# Mutating a minibinder against an ImmA/IrrE family metallo-endopeptidase

Target, from Companilactobacillus: MTNNEIKPYLMNIALDNNISVVFFDTLDPYTPPATDIEARCIAMNSRWHNKSEITFQLAHELGHILSGQQSTKVLYFTPYKYGMELEANEYAISLLLPPYLEDKNAWDINVHQFMDHFSIPYHLEDIVIREIKKSL

Starting binder, 69 residues: KRFFVFFVNPDDPRYLVIEVVNDPLVSFLEKNAKKIVPIMEKGSEKSDREVIEEVFRLLREARREAKAQ

Predicted starting complex, target first:
Amino acid sequence: MTNNEIKPYLMNIALDNNISVVFFDTLDPYTPPATDIEARCIAMNSRWHNKSEITFQLAHELGHILSGQQSTKVLYFTPYKYGMELEANEYAISLLLPPYLEDKNAWDINVHQFMDHFSIPYHLEDIVIREIKKSL
Amino acid sequence: KRFFVFFVNPDDPRYLVIEVVNDPLVSFLEKNAKKIVPIMEKGSEKSDREVIEEVFRLLREARREAKAQ
């Protein structure tokens, strides 16, 4: 699956799960995306300063809702990798693995190639390795 | 049902393209475009977080209206 196909793939997941996604093109380039779990709404920043990260950010925000988290406050994306952010990252990686693996053998899996393909931050490598092992 | 991409105000190219995932939300956004556009404009007095949270409030309202039918 190419990068052009990932956004429609994730948006169809949102549709199938009654999740509203809004892409803003008026925000500051450093304003992080956000999720309101109770409202089942996600705000994405089309002007985010690193365009390659937007796809993983969307998967991460979906992870807050789809992993069954609860919160009364709006959750803004952060690079933190513990607690609710860890669960969201784990879910995001689990969403992205099936389309990546559909035409690959186990011996052809390259962790860094997967991470580069979806612009997954390097500090999440240990999580990616764990999620890949779960899918095998 | 698939998501849609539309301009909130097609007559003003400064306005946002909003991708919408369901029909009740599209109808709500179209009816409320005049309220939404000033909130989403970069030049407003509201911070980006205030803008996001106001849009979330409007979306929550739209969901309630769709469910009541």
């Amino acid at each position: 699956m190419t990068n052009n196909e990932i956004k429609p793939y994730l948006m169809n997941i949102a549709l199938d799960n009654n999740i509203s996604v809004v892409f803003f093109d008026t925000l500051d380039p450093y304003t992080p995306p956000a999720t309101d779990i109770e409202a089942r709404c996600i705000a994405m920043n089309s002007r985010w300063h690193n365009k390659s990260e937007i796809t993983f950010q969307l998967a991460h925000e979906l992870g807050h809702i789809l992993s069954g988290q609860q919160s009364t406050k709006v959750l803004y994306f952060t690079p933190y990798k513990y607690g609710m952010e860890l669960e969201a990252n784990e879910y995001a990686i689990s969403l992205l693995l099936p389309p990546y693996l559909e035409d690959k053998n186990a011996w052809d899996i390259n962790v860094h190639q997967f991470m580069d393909h979806f612009s997954i931050p390097y500090h999440l490598e240990d999580i990616v390795i764990r999620e890949i092992k779960k899918s095998l | 049902k698939r998501f849609f991409v539309f301009f909130v105000n097609p007559d003003d190219p400064r306005y946002l393209v909003i991708e919408v995932v369901n029909d009740p939300l599209v109808s709500f956004l179209e009816k409320n475009a005049k309220k939404i556009v000033p909130i989403m404009e970069k030049g407003s007095e509201k911070s980006d977080r205030e803008v996001i949270e106001e849009v979330f409030r409007l979306l929550r309202e739209a969901r309630r209206e769709a469910k009541a039918q």

The site centers on the target's S20–F24 strand, the loop after it, strands spanning A34–A43, and a loop carrying V74 and Y76. Initially the binder engages mostly through its second helix. Binder I52 and V55 lie against target F24, binder F56 rests among target A34–D36, C41–A43 and V74, and binder R60 forms a salt bridge with target D36.

All structures and effects on binding described here are computational predictions, not laboratory measurements. Mutations always refer to the binder, and each design is built from and compared with the best so far, called the working design.

## 1. E19D/R60M/R63N

E19D/R60M/R63N ranks level with the start. In the second helix, M60 keeps contact with target A39 but cannot form the salt bridge to target D36. The shorter N63 gives up hydrogen bonds to target N18, S20, A39 and R40. The pose shifts, and these polar contacts appear dispensable here.

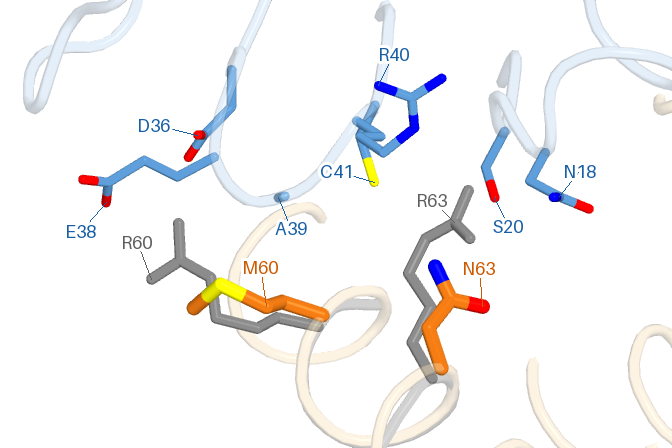
Binder R63N and R60M near target N18, S20, D36 and R40, with old side chains gray, new ones orange and target residues blue. Here and below, any dashes link polar atoms that lie close in one sampled model; the text counts only contacts that most of the models share.

## 2. E19V/K42I/R49E

With E19V/K42I/R49E, predicted affinity is essentially unchanged. Binder E49 still leans on target Y76 but lacks the backbone hydrogen bond R49 made. In a shifted pose, binder M40 leaves target F24 while binder I18 pairs its backbone with target F23, possibly an even trade.

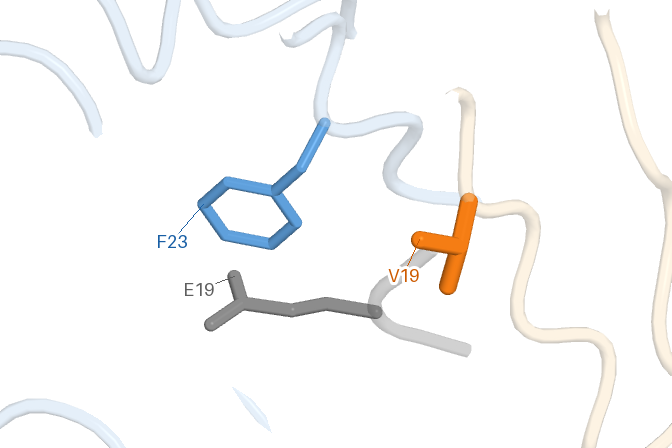
Binder E19V beside target F23, with the old binder laid onto the new pose.

## 3. L25H/D48S/E53W

L25H/D48S/E53W ranks about the same. Binder S48 retains the hydrogen bond to the target D28 backbone but loses the one to T31. Binder W53 stays against target V74 without bonding to Y76. New contacts, including binder L29 with target S20, may compensate.

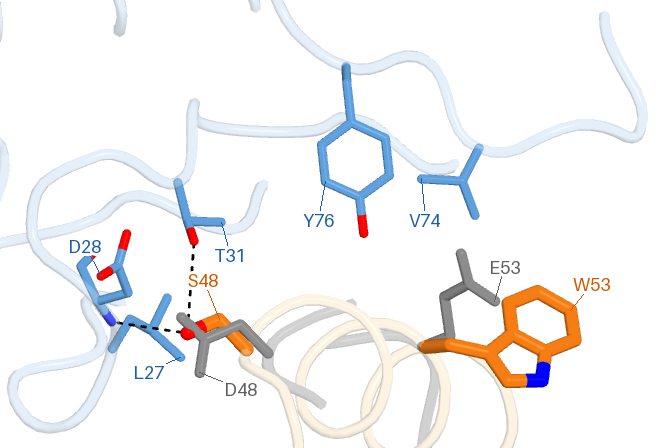
Binder D48S and E53W with target L27, D28, T31, V74 and Y76.

## 4. K1T/N22T/K42G

K1T/N22T/K42G is comparable by the score. These loop positions offered only a faint contact between binder K42 and target T26, which glycine removes. The pose moves, but little was there to lose.

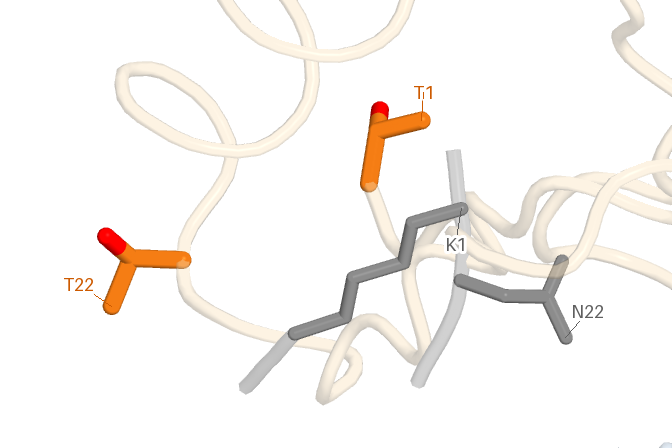
Binder N22T and K1T, with the old binder laid onto the new pose and no target residue close enough to draw.

## 5. V17S/M40Q/R49A

Predicted affinity holds steady for V17S/M40Q/R49A. Binder Q40 and A49 still touch target F24 and Y76, respectively, although their backbone hydrogen bonds to target T26 and Y76 disappear. Binder position 17 has no stable contact before or after. The start remains the working design.

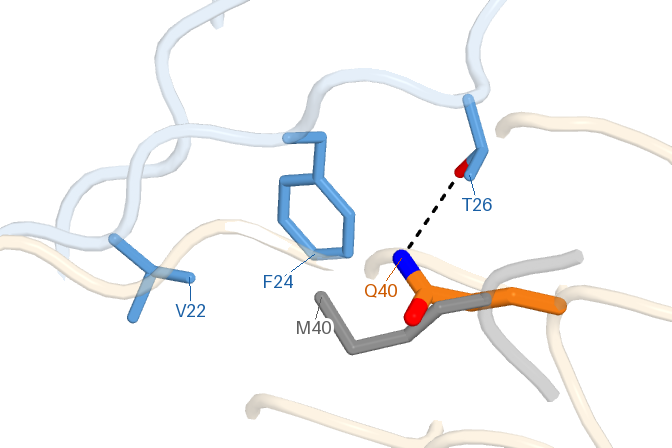
Binder M40Q near target V22, F24 and T26.

## 6. K1M/R2N/E19V

K1M/R2N/E19V ranks no differently. Binder N2 only brushes target L15, much as R2 did, and binder V19 just grazes target V21. As in design 2, valine at this strand position finds no firm partner.

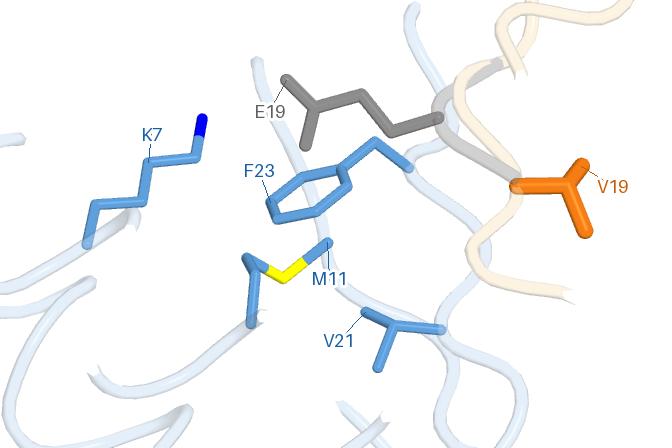
Binder E19V near target K7, M11, V21 and F23.

## 7. E19F/L59M/R63Y

E19F/L59M/R63Y ranks far better and becomes the working design. Binder F19 lies against target V22, where glutamate made no lasting contact. Binder M59 keeps the contact with target C41, and Y63 trades arginine's hydrogen bonds for packing against target R40.

The pose shifts, bringing the binder's second strand alongside the target: binder L16 pairs its backbone with target D25, while binder V17 and Y15 meet target F24 and T26. Strand pairing with adjacent nonpolar packing plausibly explains the gain, though no mutation is isolated.

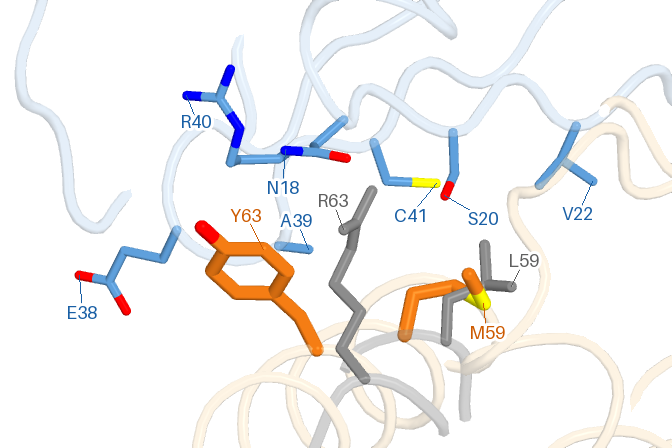
Binder R63Y and L59M near target S20, V22, R40 and C41.

## 8. P13G/R14N/E53D

P13G/R14N/E53D is superior by the score and is carried forward. The shorter binder D53 leaves target V74 but keeps its hydrogen bond to Y76, which binder I52 now also touches. Loop residues G13 and N14 make no stable contacts, yet nearby binder Y15 moves from target T26 to D25, and binder L16 reaches T26. Either adjustment could contribute.

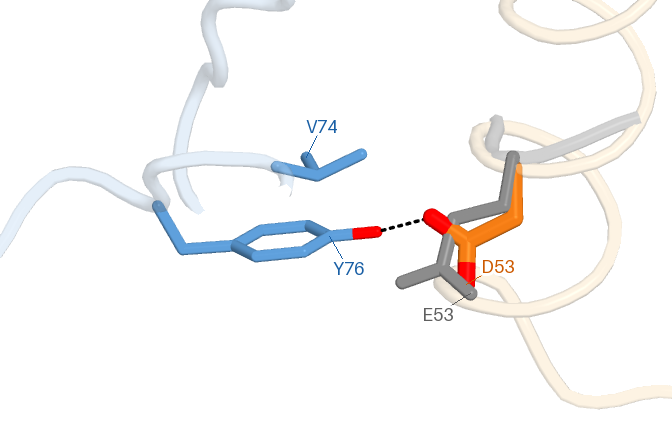
Binder E53D beside target V74 and Y76.

## 9. R2H/Y15N/D53K

R2H/Y15N/D53K leaves predicted affinity about where it was. Binder H2 loses a hydrogen bond to target N12, while binder N15 preserves contact with target D25. Binder K53 no longer bonds to target Y76, and binder I52 also leaves that ring. These contacts therefore seem nonessential.

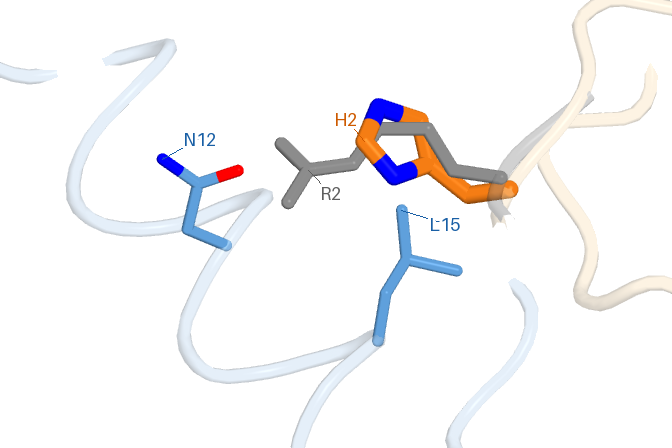
Binder R2H beside target N12 and L15.

## 10. Y15F/F19I/N22F

Predicted affinity decreases sharply with Y15F/F19I/N22F. Binder I19 still reaches target V22, but binder F15 scarcely meets target D25. Phenylalanine at binder position 22 cannot reproduce asparagine's hydrogen bonds to target N18 and the L15 backbone. Binder V20 and V55 also lose target F23 and V22, respectively, suggesting a looser fit along the strand.

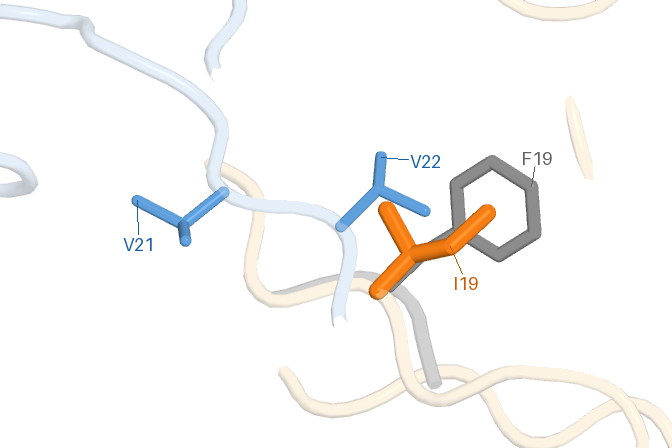
Binder F19I beside target V21 and V22.

## 11. Y15K/K35R/I36L

Y15K/K35R/I36L ranks better and becomes the working design. Binder K15 rests against target T26, whereas tyrosine touched D25. R35 and L36, in the binder's first helix, have no stable target contact. Binder V21 gains target S20 and binder I52 gains target A43, but binder R2 and L16 lose contacts. This exchange does not clearly explain the improvement.

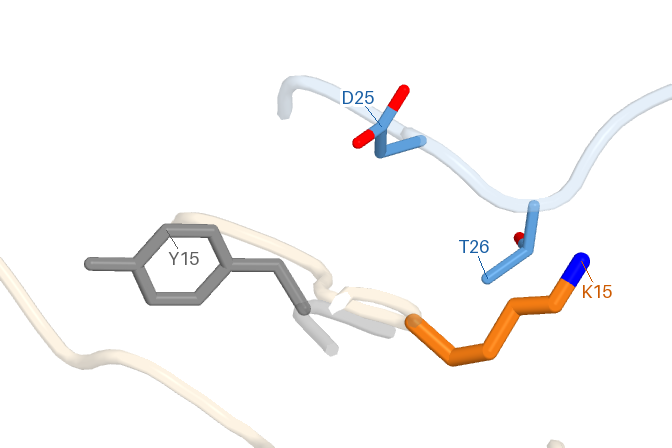
Binder Y15K beside target D25 and T26.

## 12. V17I/V20T/N22S

V17I/V20T/N22S is far inferior by the score. Binder V20 had nestled among target M11, L15 and F23 and paired with the V21 backbone; the polar T20 instead bonds to target S20. Binder S22 loses asparagine's hydrogen bonds. Binder I17 replaces I18 as backbone partner of target F23, so the strand appears to slip out of register.

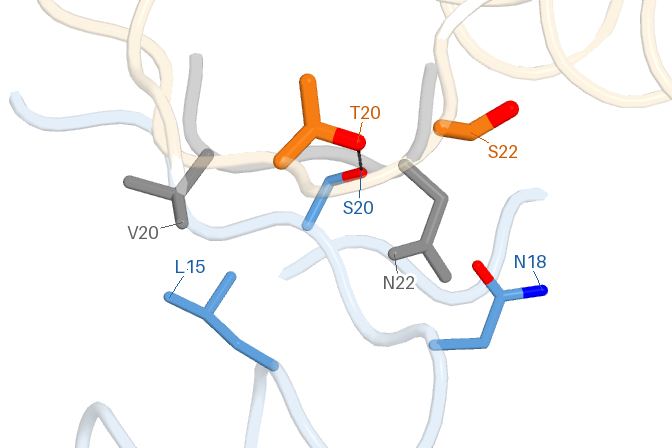
Binder V20T and N22S near target L15, N18 and S20, with the old binder laid onto the new pose.

## 13. V17T/I18V/R64L

V17T/I18V/R64L ranks worse. Binder T17 still touches target F24, V18 still pairs with target F23, and L64 makes no stable contact. A hydroxyl may suit the aromatic surface less well than valine's methyl. Binder V21, R49 and R60 also lose interactions with target S20, Y76 and T72, respectively, so the cause is uncertain.

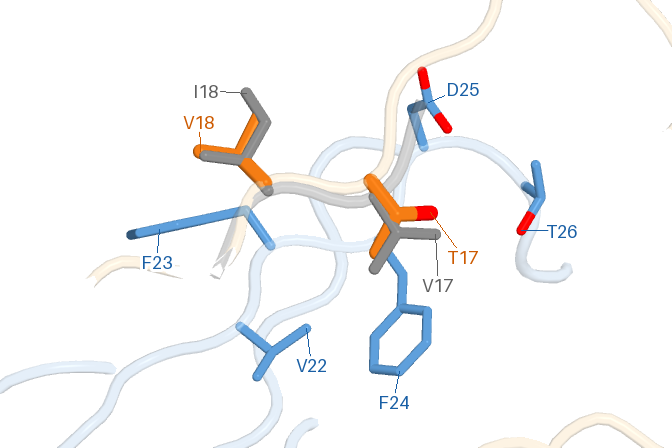
Binder V17T and I18V along target V22–T26.

## 14. F19V/V20T/N22S

For F19V/V20T/N22S, predicted affinity decreases greatly. Binder V19 takes over V20's place among target M11, L15 and F23, and binder K15 replaces L16 opposite target D25, indicating a one-residue slip. Binder V17 loses target F24, and S22 hardly reaches target N18. Design 12 shares V20T/N22S, which implicates that pair without separating its members.

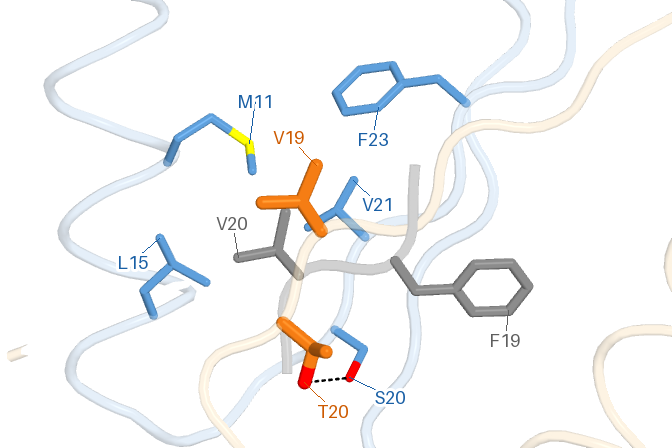
Binder V20T and F19V near target M11, L15, S20, V21 and F23, with the old binder laid onto the new pose.

## 15. V17T/D48H/R49H

V17T/D48H/R49H ranks far worse. The binder's histidines preserve the contacts with target L27, D28, T31 and Y76. Binder T17, however, now only skims target V22–D25, and binder V21 leaves target S20. Weaker strand packing would be consistent with design 13, though a cost from the histidines cannot be excluded.

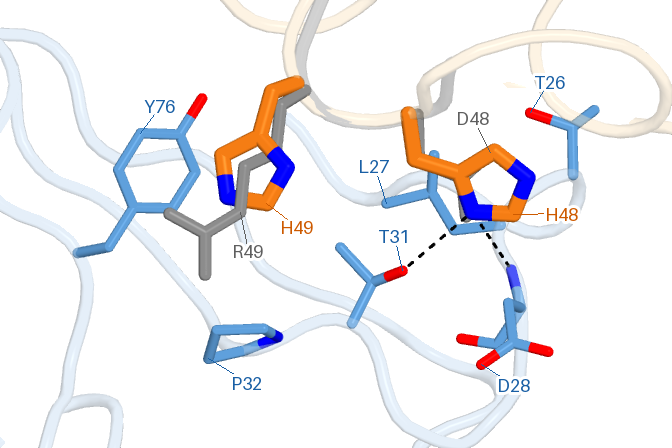
Binder D48H and R49H near target L27, D28, T31 and Y76.

## 16. F19I/V21N/L25K

F19I/V21N/L25K is much inferior by the score. Binder I19 and N21 lose target V22 and S20, respectively, and K25 makes no stable contact. The pose shifts, breaking backbone pairing with target F23 and D25. New contacts from binder M40 apparently cannot make up for the displaced strand.

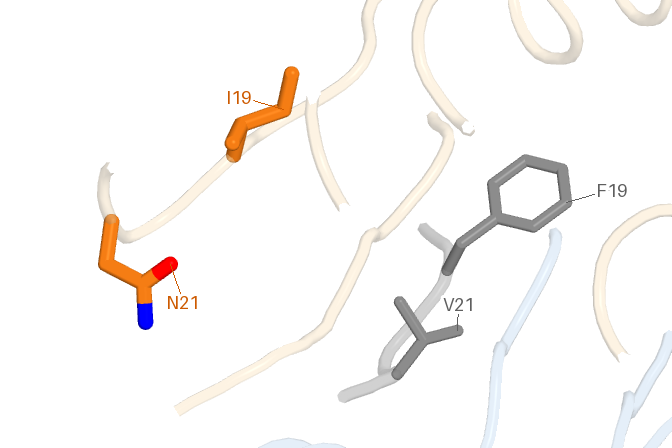
Binder F19I and V21N, with the old binder laid onto the new pose and no target residue close enough to draw.

## The resulting binder

Design 11 is the best overall, combining the mutations of designs 7, 8 and 11. It ranks far better than the start, and its interface is predicted with confidence.

Final sequence: KRFFVFFVNPDDGNKLVIFVVNDPLVSFLEKNAKRLVPIMEKGSEKSDREVIDEVFRLMREAYREAKAQ

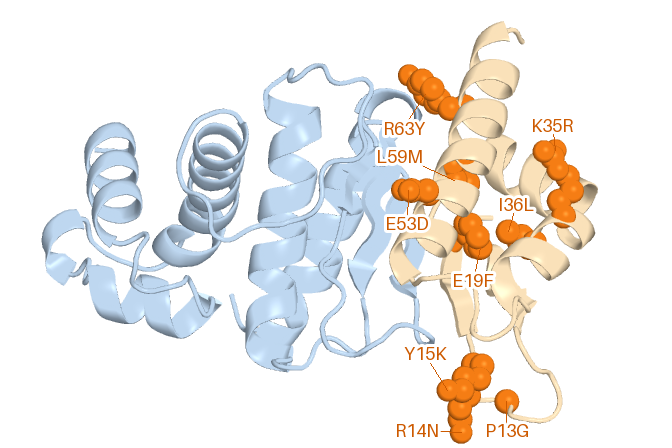
The final complex, with the target pale blue, the binder pale orange and side chains differing from the start as orange spheres.

## What this target wants

The predictions favor a binder strand whose L16, I18 and V20 backbones pair with target D25, F23 and V21. Its side chains should be nonpolar: V17 against target F24, aromatic F19 against target V22, and V20 among target M11, L15 and F23. Just beyond, binder N22 supplies an amide for target N18 and the L15 backbone.

The second helix provides further nonpolar packing through binder I52, V55 and F56, none of which was varied, with M59 and Y63 against target C41 and R40. Polar contacts at binder positions 48, 49, 53 and 60 appear more negotiable.

Once the strand is paired, the predictions argue against threonine at binder positions 17 and 20, smaller aliphatic residues at 19, and replacing N22. Each was tested alongside other mutations, so the best-supported advice is to preserve the strand's register and its packing together.